The starting design is a 90-residue minibinder that lays two helices against a DUF985 domain-containing protein from Opitutae. All structures and outcomes here are computed, and none has been checked by experiment.

Target sequence: MLWEQEVESSNLSVPTIFSSVTAEEVRDKLGLEPHPEGGWFRRTYQSEECLHLERGTRFAGTSIYYLLSGEENSVLHCLKSDEIFYYHLGCGLTLHLFDEVGYAKKSLGPDLFNGEEQQIIIEAGTTFAAEPSSRSSWCLISCSVCPGFEFEDFDWGDTHNLIMRFPEHEGLLDRLSKEPHHENS

Starting design: SREQFAYTTEMTLEMLKKAKNLRLIMMVLKRLMLWFKTVVKNPKFLKESEKLYKKYSKKFKKAEGDEKKLQKLIEKYVKKQKKILKKHFG

Predicted structure:
């Protein structure tokens, strides 16, 4: 207890300690793999118990590490299950959510007292995309999916339909439907 | 691991089957090639997969805007890529 308080007064916050760490080093440390929607991931948990749903059997829950760096995006998509984003390290993550009500922008990140959340719930059926809040940095998170993720639950966002419904967001939607770093090469 | 390789490969191919436009198809194919280059050391597999990718990239580009033709090309690509996978990994 006492040594921890003295060490804590000399221990800076976790973001300060990791300010020089590269996204590549994070990928290598955690054994992350390319995700087809963008970014890098590894499944770290799947429950032993299963649920028997009309759409098929699913693990009760699954979780992954997920990393986005620089100009990478999680491209517009939706799931048939709820997904919870949990902030871990790096810069913040900007989420762009589209549903029947409209567009919402949410910030996942470390700055709890300045409008960032450390946990964000994305309800089943919401079309969304994500990007690092800083294009020169990276964001490490976990994503939990309940009921657990299977690729049958995944659909790509319908960008043309979204642009028809939200023409004021056409530029954003076009950007979020692409892999940005390949277009700039 | 072999199980991780099989799972991520199958997931990526299934997500490719759901892609309805050229942008998504090309993105998923590029991510699949990145995945292969990241974890596979077998140069013959990588060469065969890259050759198939290049062949089908041209076919997908010619079919831009035709969702039915794009879907048929995806099915052919997936079948051929699975054949390459079976040849080299069983």
């Amino acid at each position: 207890m006492l040594w921890e308080q003295e060490v804590e007064s000399s221990n800076l916050s976790v973001p300060t300690i990791f300010s020089s760490v590269t996204a590549e080093e994070v990928r290598d440390k955690l054994g992350l793999e390319p995700h087809p929607e963008g970014g890098w991931f590894r499944r770290t948990y799947q429950s032993e118990e299963c649920l028997h749903l009309e759409r098929g059997t699913r693990f009760a829950g699954t979780s992954i590490y997920y990393l986005l760096s620089g100009e990478e995006n999680s491209v517009l998509h939706c799931l048939k299950s709820d997904e919870i984003f949990y902030y871990h390290l790096g810069c913040g993550l900007t989420l762009h959510l589209f549903d029947e009500v409209g567009y919402a922008k949410k910030s996942l990140g470390p700055d709890l007292f300045n409008g960032e959340e450390q946990q964000i719930i994305i309800e089943a059926g919401t079309t969304f995309a994500a990007e690092p809040s800083s294009r020169s940095s990276w964001c490490l998170i976990s994503c939990s999916v309940c009921p657990g993720f299977e690729f049958e639950d995944f659909d790509w966002g319908d960008t043309h339909n979204l642009i028809m419904r939200f023409p004021e967001h056409e530029g954003l939607l076009d950007r979020l439907s692409k892999e940005p770093h390949h277009e700039n090469s | 691991s072999r199980e991780q390789f099989a799972y991520t490969t199958e997931m990526t191919l299934e997500m490719l089957k759901k892609a309805k436009n050229l942008r998504l198809i090309m993105m998923v194919l590029k991510r699949l090639m990145l995945w292969f280059k990241t974890v596979v050391k077998n140069p013959k597999f990588l060469k065969e997969s890259e050759k198939l990718y290049k062949k089908y990239s041209k076919k997908f580009k010619k079919a831009e805007g035709d969702e039915k033709k794009l879907q048929k090309l995806i099915e052919k690509y997936v079948k051929k890529q699975k054949k390459i996978l079976k040849k080299h990994f069983g």

The binder's first helix runs across the target's Glu33, Pro36 and Phe41 to an aromatic patch that includes Phe149, Phe151 and Phe154. Its second helix covers the target's Trp156 and reaches Pro34 and Trp40. Each candidate alters the baseline, the best design so far, and every substitution is in the binder.

R31G, in the second helix, is a large predicted loss. Arg31 hydrogen-bonds to the backbone of the target's His35 and Gly39, lies against Pro36 and Gly38, and forms a salt bridge with Glu179. Glycine only grazes target Pro34. Losing that network probably explains the result, and glycine may also loosen the helix.

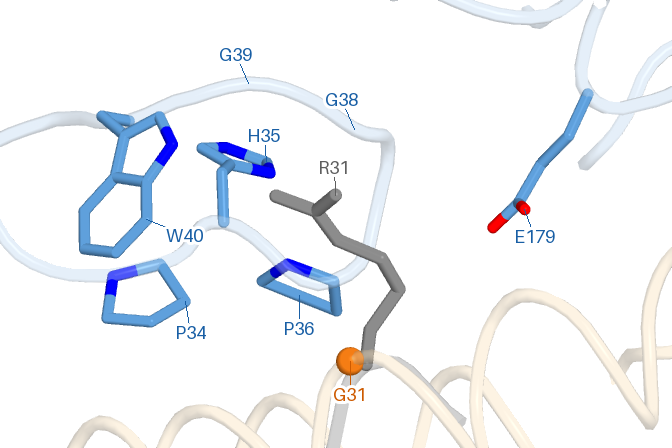
R31G near target His35, Gly39 and Glu179, with the old side chain gray, the new one orange and target residues blue. The close-ups each come from a single predicted structure, whose polar contacts are dashed; a bond that most other predictions lack is treated as absent in the text.

K18Q, in the first helix, is predicted to bind worse. Lys18 donates hydrogen bonds to the backbone of target Phe151, Glu152 and Phe154 and pairs with Asp155. Glutamine merely brushes this stretch. Shorter and uncharged, it seems a poor replacement for an ammonium group among carbonyl oxygens.

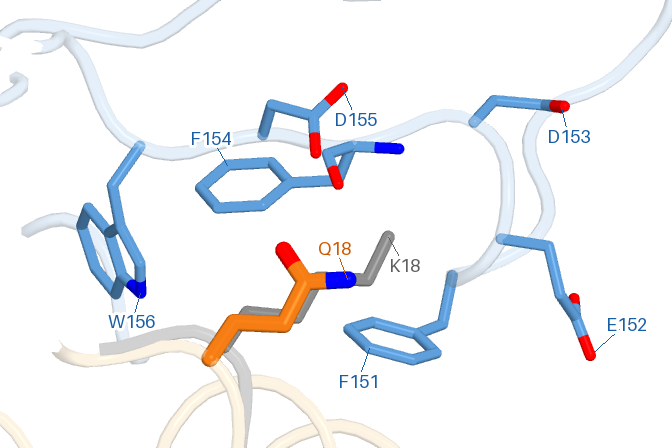
K18Q beside target residues Phe151 to Trp156.

K30Y is predicted to be tolerated, with no real change. Lysine and tyrosine both rest against target His182, so this second-helix position appears undemanding. The baseline keeps Lys30.

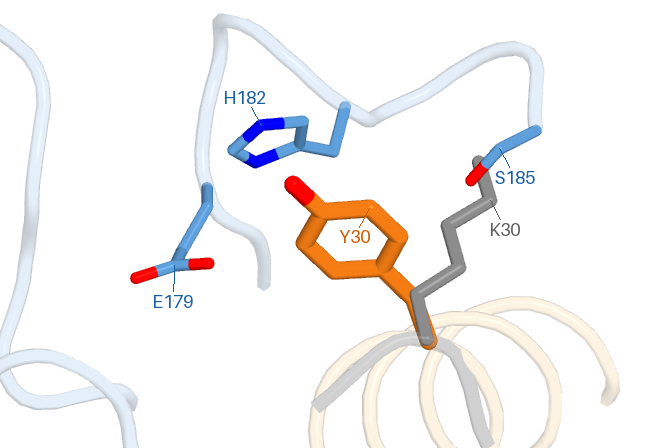
K30Y with target Glu179, His182 and Ser185.

M15W with R23K is disfavored by the calculation. Tryptophan keeps the contacts of Met15 with target Pro36, Phe149 and Phe154, adds side-chain contact with His35 and Trp156, and hydrogen-bonds to the Phe151 backbone, while the binder's Lys18 loses its own bond there. Lys23 retains the salt bridge to target Asp174 but drops the hydrogen bond to Ser177. The bulky indole may disturb Lys18, though either substitution could be responsible.

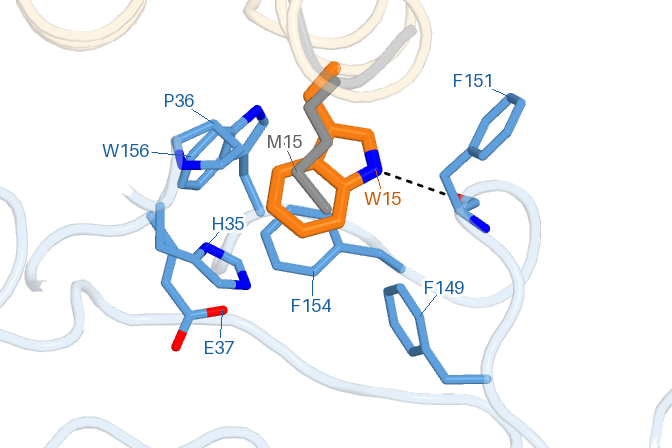
M15W among target Pro36, Phe149, Phe151, Phe154 and Trp156.

The candidate carrying R23D and L24M, both in the second helix, is a poorer predicted binder. Aspartate gives up the contacts of Arg23 with target Asp174, Ser177 and Lys178, while methionine meets target Trp156 as Leu24 does. A negative charge near Asp174 is a plausible cause, but the two effects cannot be separated.

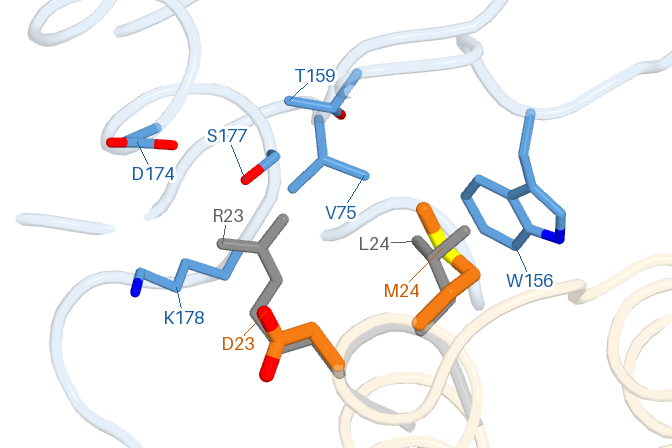
R23D and L24M near target Trp156, Asp174, Ser177 and Lys178.

Combining K18L with R23K is predicted to be damaging. Leu18 touches target Phe154 but cannot supply the hydrogen bonds or salt bridge of lysine. Lys23 again holds target Asp174 and loses Ser177. The result agrees with K18Q in suggesting a need for charge at position 18, although R23K may contribute.

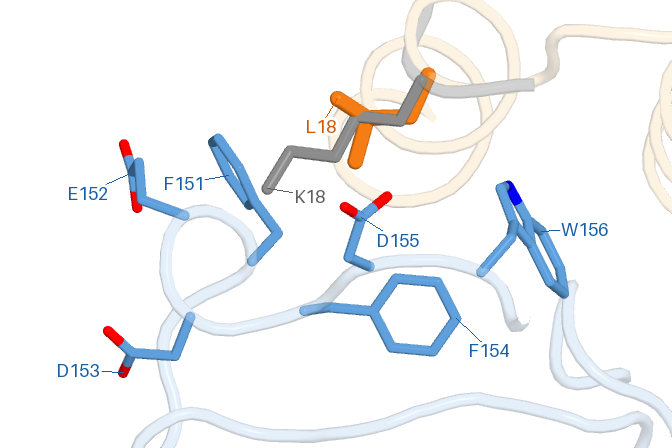
K18L beside target Phe151, Glu152, Phe154 and Asp155.

E10P with L24K is strongly disfavored by the calculation. Neither glutamate nor proline at position 10 makes a lasting target contact, but proline interrupts the first helix's backbone hydrogen bonding, and the binder's Thr8 loses its bond to target Glu33. Lys24 stays against target Trp156 and adds a hydrogen bond to the Ser177 backbone, at the possible cost of placing a charge in a nonpolar spot.

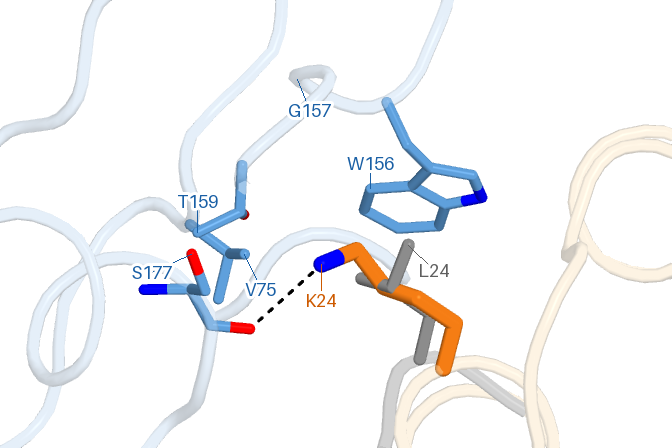
L24K near target Val75, Trp156 and Ser177.

M11Q together with L24A is predicted to bind far worse. The calculation cannot settle on a reliable placement for this binder, so the new contacts are unknown. In the baseline, Met11 covers target Pro36 and Phe41, and Leu24 covers Trp156. Making one polar and trimming the other may weaken both helices' hold at once.

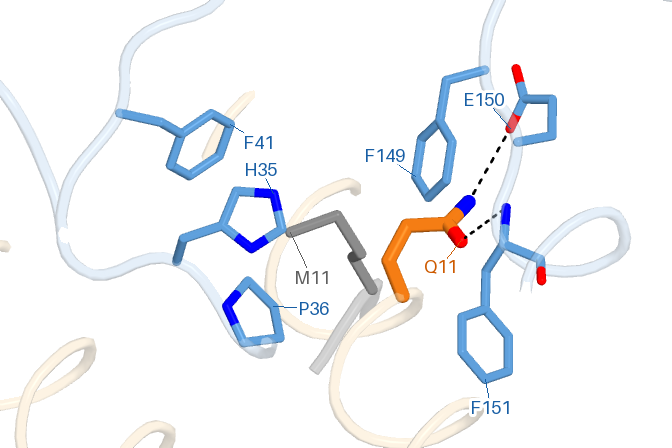
M11Q with target Pro36, Phe41 and Phe151.

E10P alone is a large predicted loss. Position 10 again has no lasting target contact, and the bond from binder Thr8 to target Glu33 again disappears. Distortion of the helix is the likely reason. Proline is thus enough to account for the earlier result with L24K, leaving that lysine's effect unresolved.

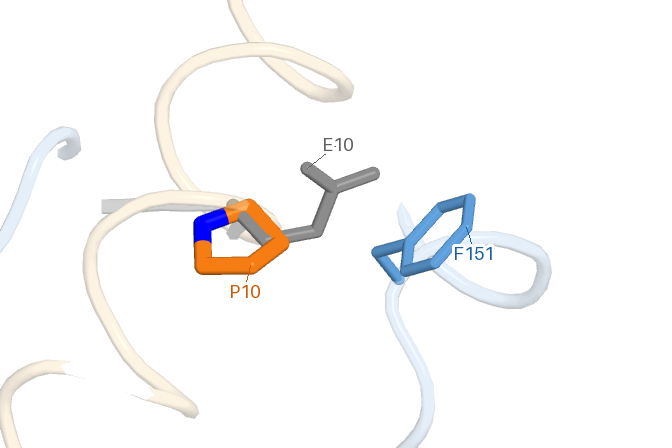
E10P near target Phe151.

M15F is predicted to be advantageous and becomes the baseline. Phenylalanine keeps the contacts with target Pro36, Phe149 and Phe154 and the backbone hydrogen bond to Trp156, and its ring also reaches His35 and Trp156. The binder's Tyr7 and Glu10 now meet target Phe151. A flat, nonpolar ring probably fills this aromatic hollow better than methionine, without the bulk or hydrogen-bond donor of tryptophan.

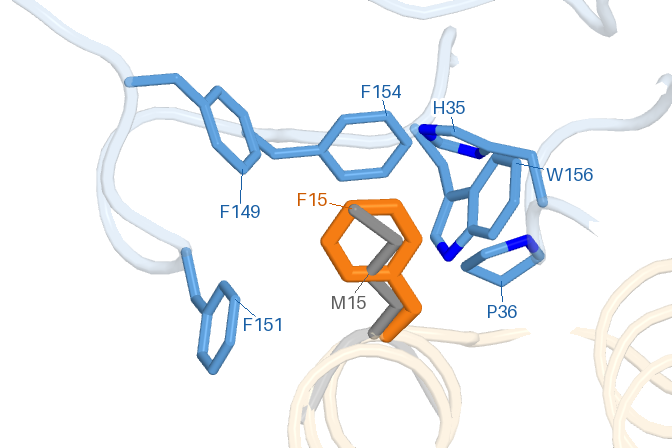
M15F among target His35, Pro36, Phe149, Phe154 and Trp156.

T12F with K41E gives a predicted gain, and both are carried forward. Thr12 touches only target Pro36, whereas phenylalanine spreads over Pro34, His35 and Pro36. The binder's Phe15 also gains target Phe151, though Arg31 loses Pro36. Binder position 41 lies in a loop and stays clear of the target with either charge. Aromatic rings sit well on prolines, making Phe12 the likelier source of the gain, but it is not tested alone.

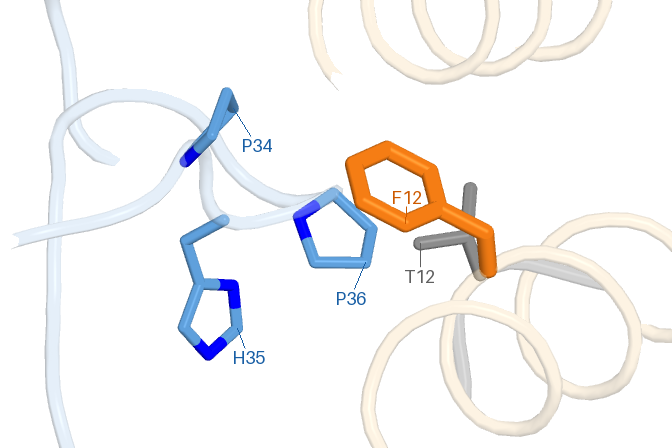
T12F over target Pro34, His35 and Pro36.

The calculation strongly disfavors M11N. Met11 lies among target Pro36, Phe41 and Phe151, while asparagine only skims Phe151. The binder's Tyr7 also loses target Arg43 and Phe151. A short, polar side chain apparently leaves this hydrophobic site unfilled and unsettles its neighbors, which fits the earlier result involving M11Q.

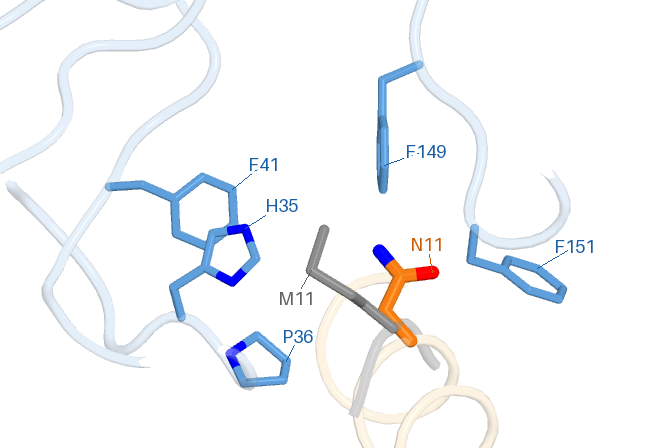
M11N among target Pro36, Phe41 and Phe151.

E10L with F12Y makes a poorer predicted binder. Leucine touches target Phe151 as Glu10 does. Tyr12 stays on target His35 and Pro36 but exchanges nonpolar contact with Pro34 for a hydrogen bond to its backbone. The binder's Thr8 loses its bond to target Glu33, and Phe15 loses Phe151. Accommodating the hydroxyl may shift the helix, though Leu10 cannot be ruled out as the cause.

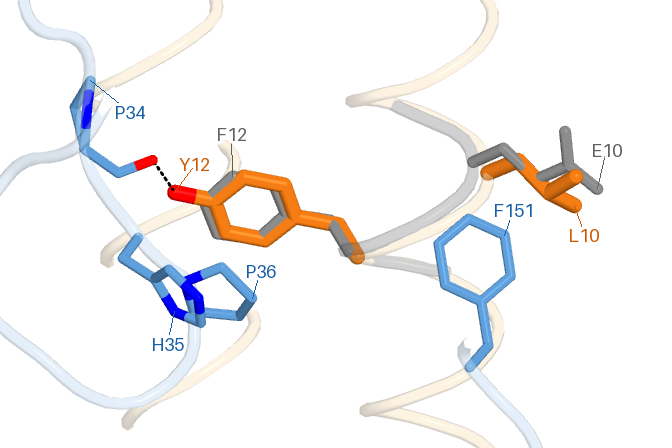
F12Y and E10L with target Pro34, His35, Pro36 and Phe151.

Y7W leaves predicted binding about the same. Tyr7 hydrogen-bonds to target Arg43 and touches Phe151. Tryptophan loses the bond but lies against Phe41, Arg43 and Phe151, so the broader contact may compensate. Tyr7 stays in the baseline.

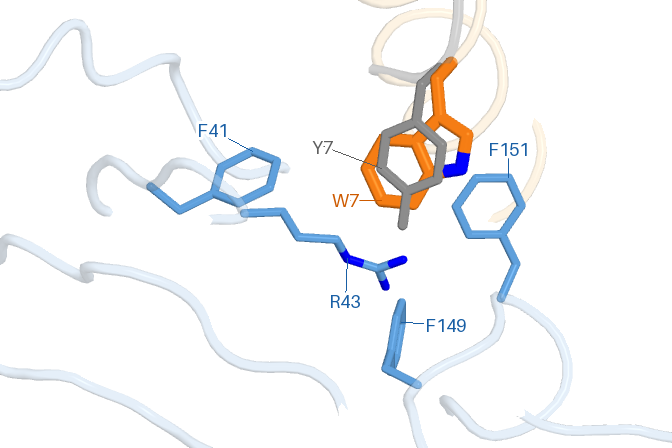
Y7W beside target Phe41, Arg43 and Phe151.

F15A is predicted to bind worse. Alanine keeps the backbone hydrogen bond to target Trp156 and touches Pro36 and Phe151, but no longer reaches His35, Phe149 or Phe154. The binder's Tyr7 and Glu10 also lose Phe151. This supports the idea that the phenyl ring helps by filling the hollow.

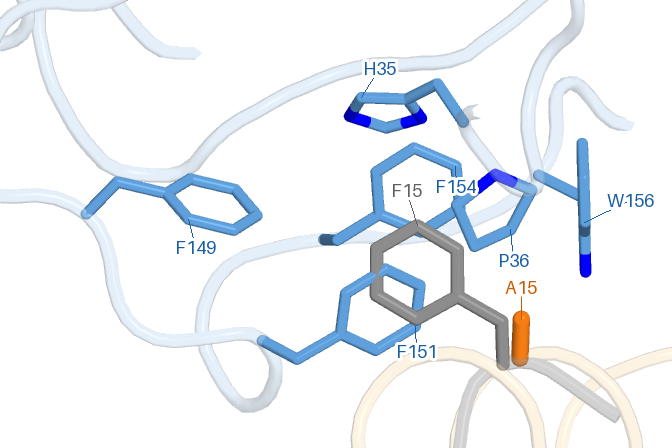
F15A among target Pro36, Phe149, Phe151, Phe154 and Trp156.

W35L, in the second helix, is favored by the calculation and joins the baseline. Tryptophan and leucine both contact target Glu33 and Pro34, so the local contacts do not explain the gain. Elsewhere, binder Gln4 trades its hydrogen bond to target Glu33 for one to the Gly31 backbone and meets Arg42, while binder Tyr7 reaches target Phe41. The smaller side chain may let the first helix settle differently.

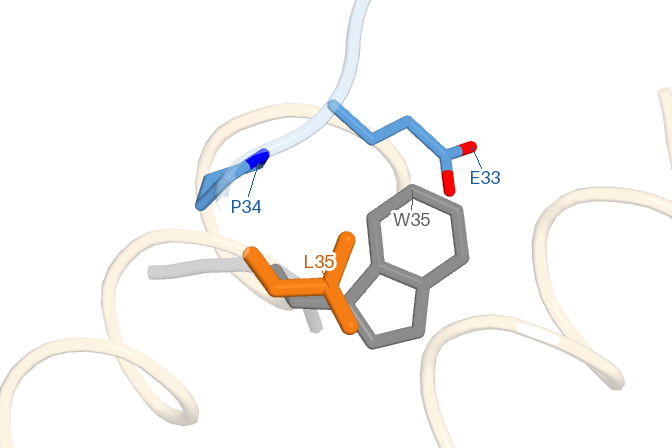
W35L beside target Glu33 and Pro34.

R23T is predicted to be tolerated, bringing neither gain nor loss. In this baseline, Arg23 hydrogen-bonds to target Ser177 and touches Lys178, without its earlier salt bridge to Asp174. Threonine keeps only Lys178. The Ser177 bond therefore seems dispensable here, which cautions against blaming its loss for the earlier paired results. Arg23 is retained.

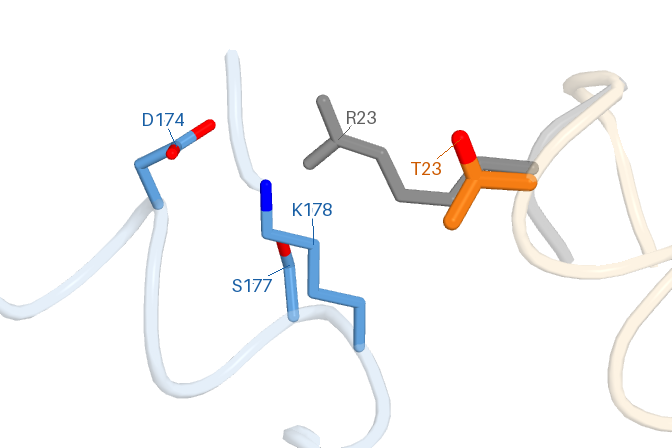
R23T near target Asp174, Ser177 and Lys178.

The best design overall carries T12F, M15F, W35L and K41E. It is a far better predicted binder than the start, and its interface is modelled with confidence.

Final design: SREQFAYTTEMFLEFLKKAKNLRLIMMVLKRLMLLFKTVVENPKFLKESEKLYKKYSKKFKKAEGDEKKLQKLIEKYVKKQKKILKKHFG

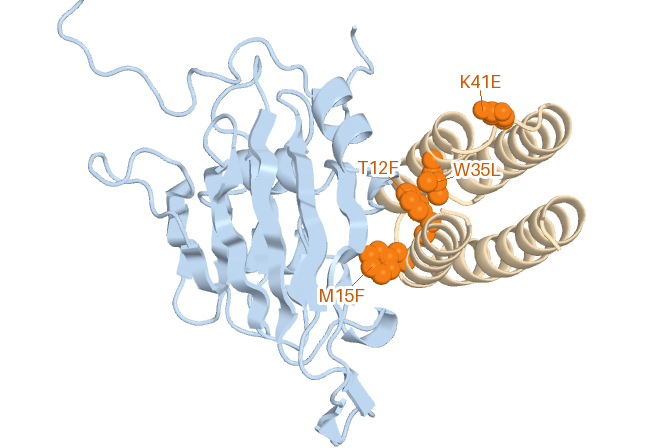
The final complex, with the target pale blue, the binder pale orange and the side chains that differ from the start as orange spheres.

The predictions favor a binder with a continuous nonpolar face on its first helix: Met11 among target Pro36, Phe41 and Phe151, Phe15 in the hollow lined by Phe149, Phe154 and Trp156, and probably Phe12 over Pro34 to Pro36. They also favor long, positively charged side chains that reach the target's backbone, with Lys18 at Phe151 to Asp155 and Arg31 at His35, Gly39 and Glu179. On the second helix, leucine is preferred to tryptophan at position 35. Leu24, Met27 and Val28 cover target Trp156, although none is tested alone.

Binder positions 7, 23 and 30 each accept an alternative with little predicted effect. The calculations argue against proline within the first helix, a short polar residue at 11, a small one at 15, and removing the charged side chain at 18 or 31. Added contacts are no assurance of a predicted gain, since the candidates containing Trp15 or Lys24 form new hydrogen bonds and still fare worse.